Mutations in a minibinder against a molybdenum-pterin binding domain

An exposed protein strand poses two linked chemical problems: its backbone needs hydrogen-bond partners, and the nonpolar side chains around it must be covered without cutting nearby charges off from water. Here such a site belongs to a molybdenum-pterin binding domain-containing protein from Pseudomonadota, and the partner is a 78-residue minibinder. All structures and binding effects are predictions, not measurements, and may be mistaken.

Target sequence: MGDCVKISARNRLKGSIVEVRKGQTTAHVRIDVGGGSVVTASITNEAVDELGLAVGQVCYAIIKASDVMVGLES

Starting binder sequence: SHVSVTATILKDGDLIVTVDGQTYTFKKDGDKYLAKVDGVVIIATSKDLVEEIAEVVAEILVGADDVEVEIEEEDDDS

Folding the sequences together gives this model.
Amino acid sequence: MGDCVKISARNRLKGSIVEVRKGQTTAHVRIDVGGGSVVTASITNEAVDELGLAVGQVCYAIIKASDVMVGLES
Amino acid sequence: SHVSVTATILKDGDLIVTVDGQTYTFKKDGDKYLAKVDGVVIIATSKDLVEEIAEVVAEILVGADDVEVEIEEEDDDS
């Protein structure tokens, strides 16, 4: 079973960066997308520095439909 | 208003989005594509999302909802 009906990859989530946490080589960028939900993106420390990512910036997360997993409560 | 957007997938995997003569490079970072457009960060999980990426860029820059997207791949053999 596919993860959903046929969709055209329309998962774009607008939010604000609320945390940028660098690890050894990769950083976790946390994006508050409203409703108490936070999306975490893993990107390289270099990308964080090159783009000047910082808390408070507006961010769009554009997510391929096949990368979204459906969990059901039951 | 009508806004035309061209998206070009480069040989090394980067994506170039051009809106109204302005060019924005989405750098490939692992399996993700990243840029900052007019102070707004865009993180996309696949180049297959090029149409959605272009729409977001156009919305950020000109506020347009009616966007015509042309997708090109460059072959660096010249």

In the starting design, the binder's fifth strand pairs through Val41 and Ile43 with the backbone of target Val58, Tyr60 and Ile62. The binder's third and fourth strands meet the target around Thr44 and Leu51, while its helix lies against target Arg12, Tyr60 and Ile62. Each variant is made from, and compared with, the best design so far, called the parent sequence.

The first variant combines L34V, T45S and D76E, and leaves predicted binding about the same. On the fourth strand, valine keeps the contact with target Leu51 but no longer reaches target Ile43. In the loop after the fifth strand, serine retains hydrogen bonds to the backbone of target Ile62 and Lys64 but gives up target Ile63 and Asp67. Binder position 76 has no lasting contact with either side chain. The parent sequence is retained.

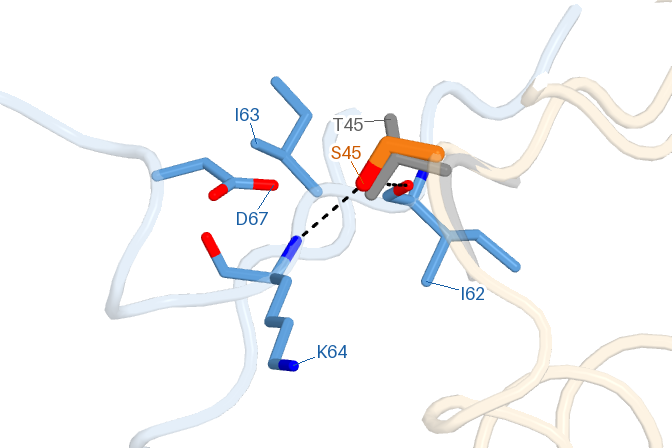
T45S beside target Ile62, Ile63, Lys64 and Asp67, with the old side chain gray, the new one orange and target residues blue. Each close-up shows one of several predicted models, with close polar atoms joined by dashes; a bond that most other predictions lack is treated as absent in the text.

E59L, in the binder helix, is predicted to improve binding. Glutamate forms a salt bridge with target Arg12, whereas leucine rests against target Tyr60, and a new salt bridge joins binder Glu52 to target Arg10. Covering an aromatic ring may be worth more than the original ion pair, whose partners are also readily hydrated. This variant becomes the parent sequence.

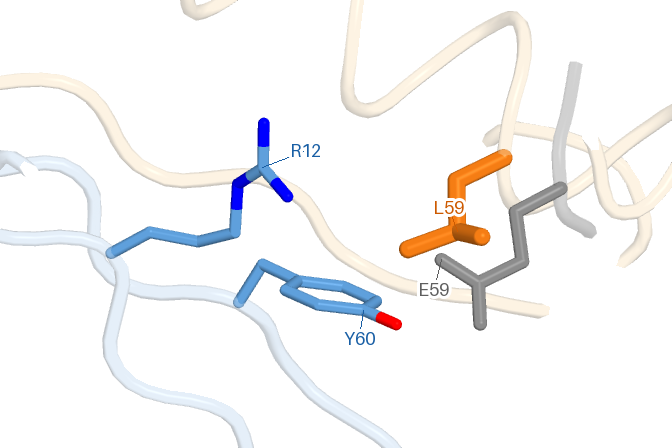
E59L with target Arg12 and Tyr60.

L34V alone makes no appreciable difference to the calculation. The shorter side chain again holds target Leu51 and releases target Ile43, suggesting that leucine's extra reach is dispensable. Elsewhere, binder Val41 gains target Gln57 and binder Ile53 loses target Ile62. The mutation is not kept.

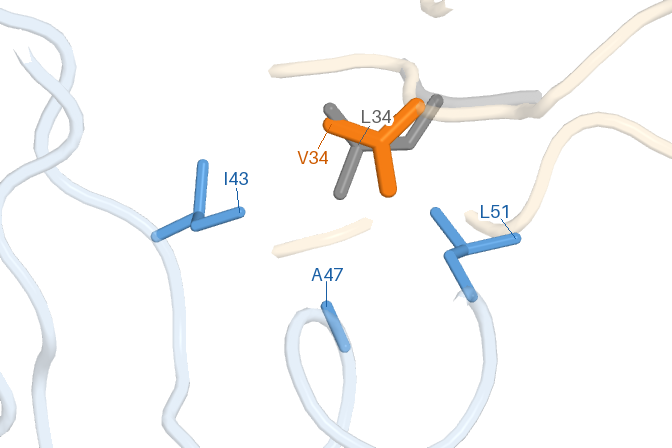
L34V near target Ile43, Ala47 and Leu51.

With T23N, predicted binding is essentially unchanged, and the parent sequence stands. Neither threonine nor asparagine at this third-strand position makes a persistent contact with the target. Binder Val41 picks up target Gln57 while the salt bridge from binder Glu52 to target Arg10 disappears, with no evident net effect.

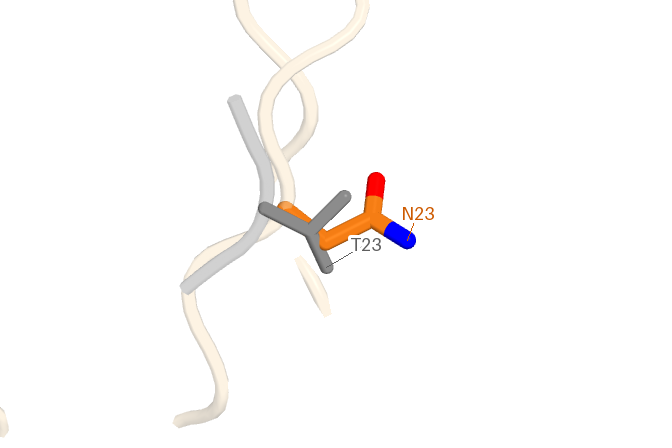
T23N, with no target residue near enough to be drawn.

L49Y, in the loop leading into the binder helix, is predicted to impair binding. Leucine lies against target Ile62, Ile63 and Lys64. Tyrosine keeps the latter two and reaches target Ala65, hydrogen bonding to its backbone, but leaves Ile62. Although binder Ala44 and Thr45 gain contacts with that isoleucine, the new interactions may not repay the loss of leucine's nonpolar cover. Leucine stays.

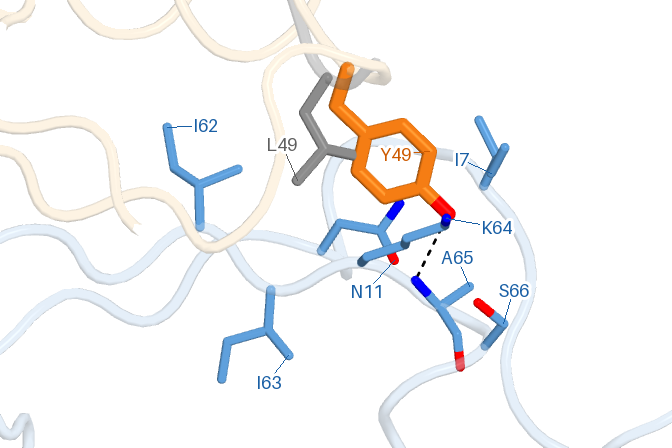
L49Y among target residues including Ile62, Ile63, Lys64 and Ala65.

Together, V41Y, S46W and V56M produce a large predicted loss and are discarded. In the parent sequence, binder Val41 fits against target Leu53 and Cys59, loop residue Ser46 touches target Lys64, and helix residue Val56 meets target Arg12, Tyr60 and Ile62. The variant cannot be placed reliably on the target, so its contacts are unknown. All three mutations add bulk at the interface, which makes crowding plausible without singling out any of them.

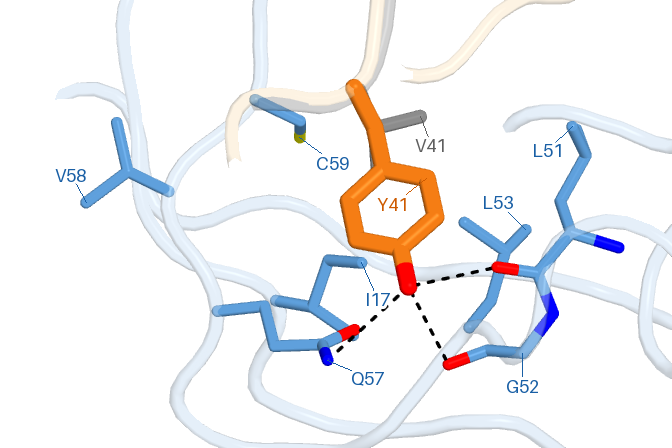
V41Y with nearby target residues including Ile17, Leu53, Val58 and Cys59.

The pair V40D and L59A is disfavored by the calculation. Aspartate on the fifth strand still touches target Val58 and Tyr60, but sets a charge against a largely nonpolar surface. Alanine in the helix loses leucine's contact with target Tyr60, and the salt bridges from binder Glu52 and Glu55 to target Arg10 and Arg12 also go. Poorer nonpolar cover of the tyrosine could arise from either mutation, and neither is kept.

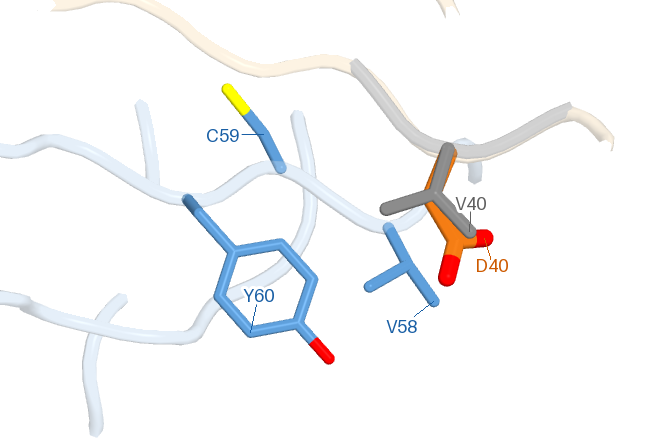
V40D beside target Val58, Cys59 and Tyr60.

With L34M, A44K and L59V, the modelled interface deteriorates sharply. No dependable bound arrangement emerges to compare with the parent sequence, where binder Leu34 meets target Ile43 and Leu51, binder Ala44 grazes target Ile62, and binder Leu59 covers target Tyr60. A long, charged lysine may be hard to accommodate on the pairing strand, and valine is less suited to a helix than leucine. These possibilities cannot be separated, and the variant is dropped.

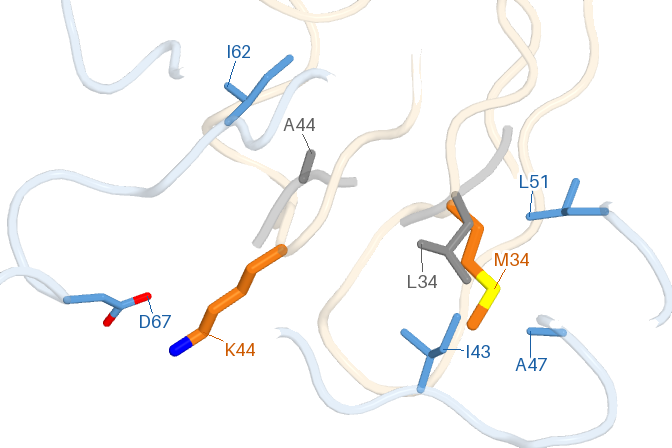
L34M and A44K laid onto the earlier design's pose, with target Ile43, Ala47, Leu51, Ile62 and Asp67.

D29E, V41A and L49F are jointly predicted to diminish binding greatly. On the third strand, aspartate hydrogen bonds to both the side chain and backbone of target Thr44. The longer glutamate loses the backbone bond, touches target Ala47 and approaches the like charge of target Glu50. Alanine preserves strand pairing and contact with target Cys59 but loses target Leu53, while phenylalanine keeps leucine's partners and adds target Ala65. Charge repulsion and an underfilled hydrophobic patch are both reasonable explanations. The parent sequence is unchanged.

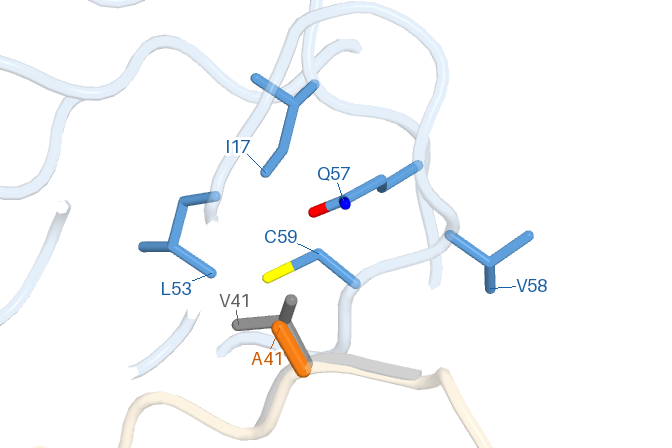
V41A with target Ile17, Leu53, Gln57, Val58 and Cys59.

A variant carrying L34Y, I42F and E55Y is strongly disfavored by the calculation and is set aside. The original binder residues contact target Ile43 and Leu51 from the fourth strand, target Ile62 from the fifth, and target Arg12 through a salt bridge from the helix. The position of the mutated binder is too uncertain to assign new contacts. Aromatic rings may be too large for these sites, and removing the charge may add to the cost.

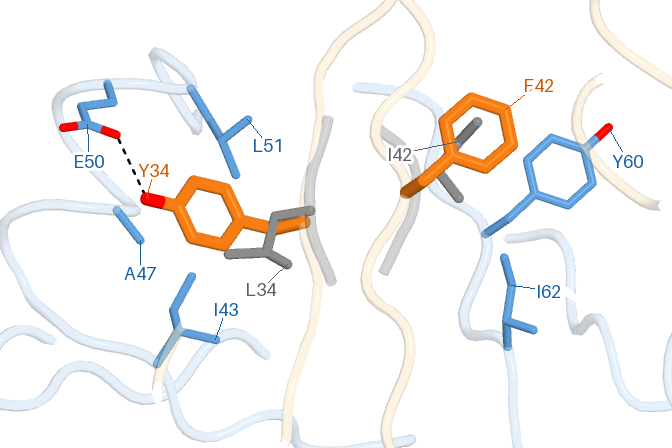
L34Y and I42F near target residues including Ile43, Leu51, Tyr60 and Ile62.

K28R with A35G gives a predicted gain. Binder position 28, on the third strand, has no stable target contact before or after, and position 35, on the fourth, only brushes target Leu51 in both forms. Elsewhere, binder Val41 gains target Gln57 and binder Ile43 gains the target's own Ile43, while binder Lys36 loses contacts at target Leu51 and Gly52, and binder Glu52 loses its salt bridge. These shifts do not clearly explain the result. Both mutations enter the parent sequence.

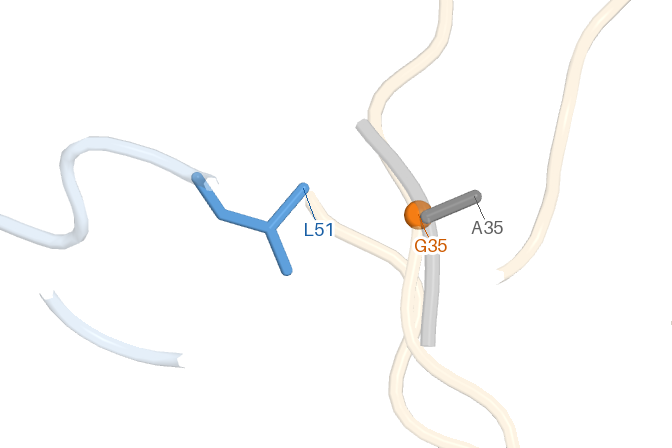
A35G beside target Leu51.

Combining V41I and L49D leads to a predicted loss. Isoleucine keeps valine's strand pairing and its contacts with target Leu53, Gln57 and Cys59. Aspartate remains against target Ile62 and Lys64 and adds a hydrogen bond to the lysine backbone, while binder Ile42 loses target Ile62. The cost of holding a carboxylate against that isoleucine may outweigh the new bond, although V41I could also contribute. Neither is carried forward.

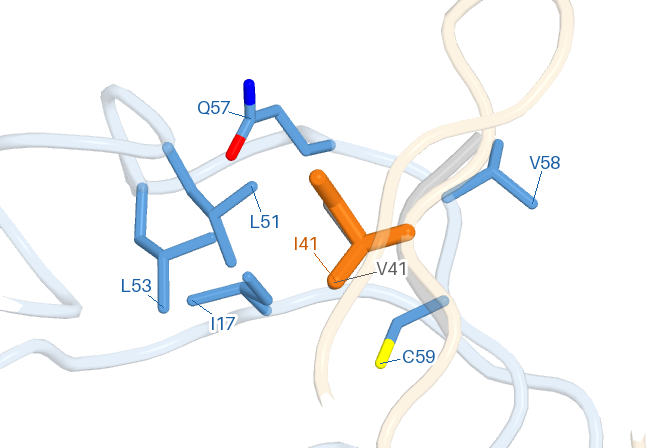
V41I among target residues including Ile17, Leu53, Gln57 and Cys59.

K32S, L34M and I53M together are predicted to impair binding severely. Serine on the fourth strand loses the hydrogen bond that lysine makes to the backbone of target Ser42. Binder Met34 adds target Ala47 to leucine's contacts, and Met53 in the helix presses more closely on target Ile62. The added packing may fail to offset the lost bond or the cost of ordering flexible methionines. The parent sequence is retained.

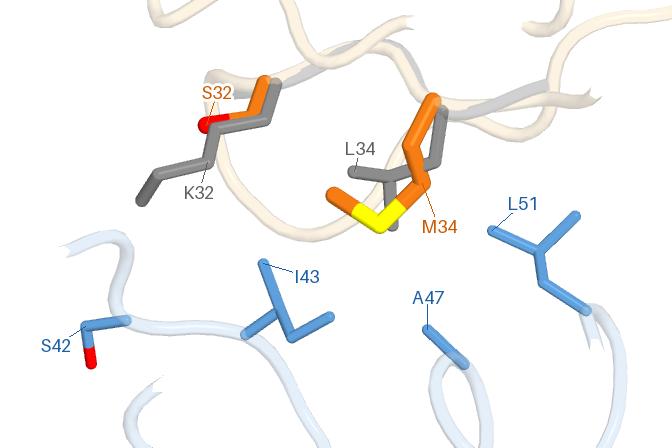
L34M and K32S with target Ser42, Ile43, Ala47 and Leu51.

Tested on the current parent sequence, L34V is again neutral in the calculation and is not adopted. Valine keeps target Leu51 and loses target Ile43. That isoleucine also parts from binder Ile43 but meets binder Asp29 instead, so neighboring residues may compensate for the smaller side chain.

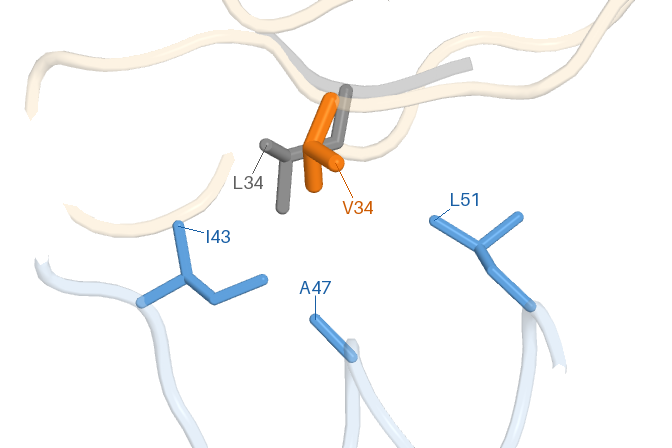
L34V alongside target Ile43, Ala47 and Leu51.

The mutations D48P, E51D and E55Q bring a large predicted loss. Binder Asp48, in the loop before the helix, forms a salt bridge with target Lys64, whereas helix residues Glu51 and Glu55 have no consistent target contacts in this parent sequence. The variant yields no trustworthy model of the complex. Proline removes the lysine's charged partner and restricts the loop backbone, which may matter, but the helix mutations cannot be excluded. None is kept.

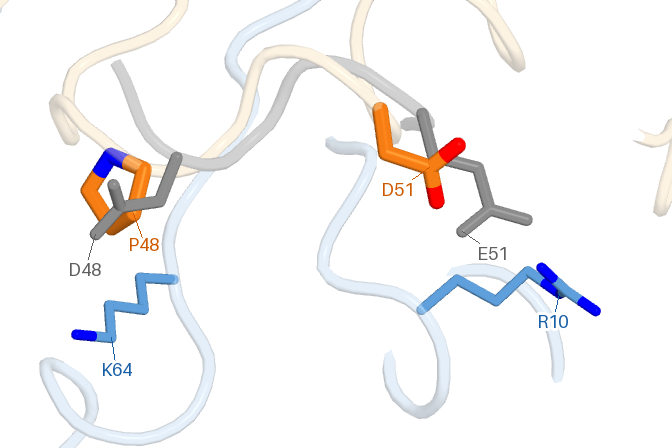
D48P and E51D with target Arg10 and Lys64.

K27L, L34V and T45S in combination are predicted to boost binding, and all are kept. On the third strand, Lys27 only skims target Glu50, whereas leucine settles against Ala47, Glu50 and Leu51 of the target helix. Valine retains target Leu51 without target Ile43, and serine keeps hydrogen bonds to the backbone of target Ile62 and Lys64 without touching Ile63. Binder Lys36 also regains its bond to target Gly52. Because L34V and T45S appear in earlier neutral variants, the new leucine packing is the likeliest source of the gain, though no variant tests K27L alone.

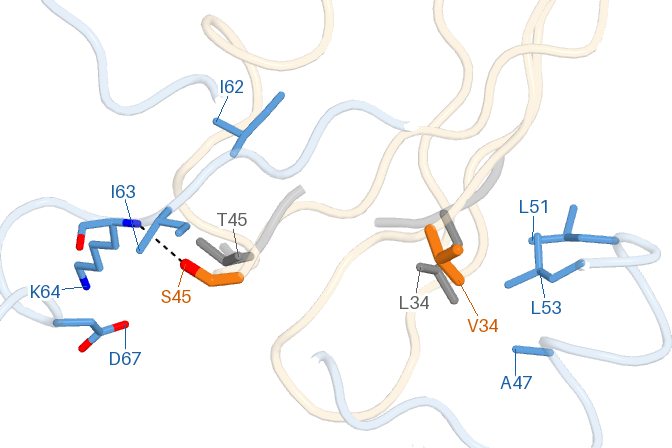
T45S and L34V with target residues including Leu51, Ile62, Ile63 and Lys64.

This last variant is the best overall, and its predicted binding is far better than that of the starting design. It carries K27L, K28R, L34V, A35G, T45S and E59L, and its interface is modelled with confidence.

Final binder sequence: SHVSVTATILKDGDLIVTVDGQTYTFLRDGDKYVGKVDGVVIIASSKDLVEEIAEVVALILVGADDVEVEIEEEDDDS

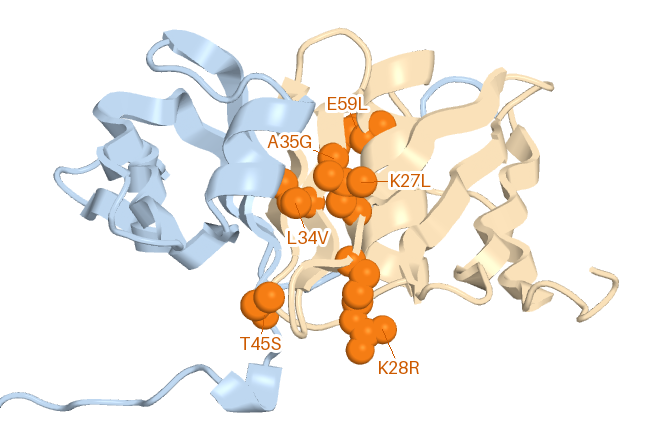
The final complex, with the target pale blue, the binder pale orange and side chains that differ from the start as orange spheres.

Against this target, the predictions favor a binder strand that pairs with target Val58, Tyr60 and Ile62 and carries branched aliphatic side chains at binder positions 40 to 43. Moderately sized nonpolar residues extend that core: binder Leu27 on the target helix, leucine or valine at binder position 34 on target Leu51, binder Leu49 on target Ile62, and binder Val56, Leu59 and Ile60 around target Tyr60. At the edges, the favored designs keep polar partners of suitable reach, with binder Asp29 at target Thr44, binder Lys32 and Lys36 at the target backbone, and binder Asp48 at target Lys64.

The calculations disfavor tyrosine at binder position 49. With less certainty, because the evidence comes from combined mutations, they also argue against aromatic bulk on the pairing strand, charges at binder positions 40, 44 and 49, smaller side chains at 41 and 59, and replacements that break the polar contacts at 29, 32 and 48.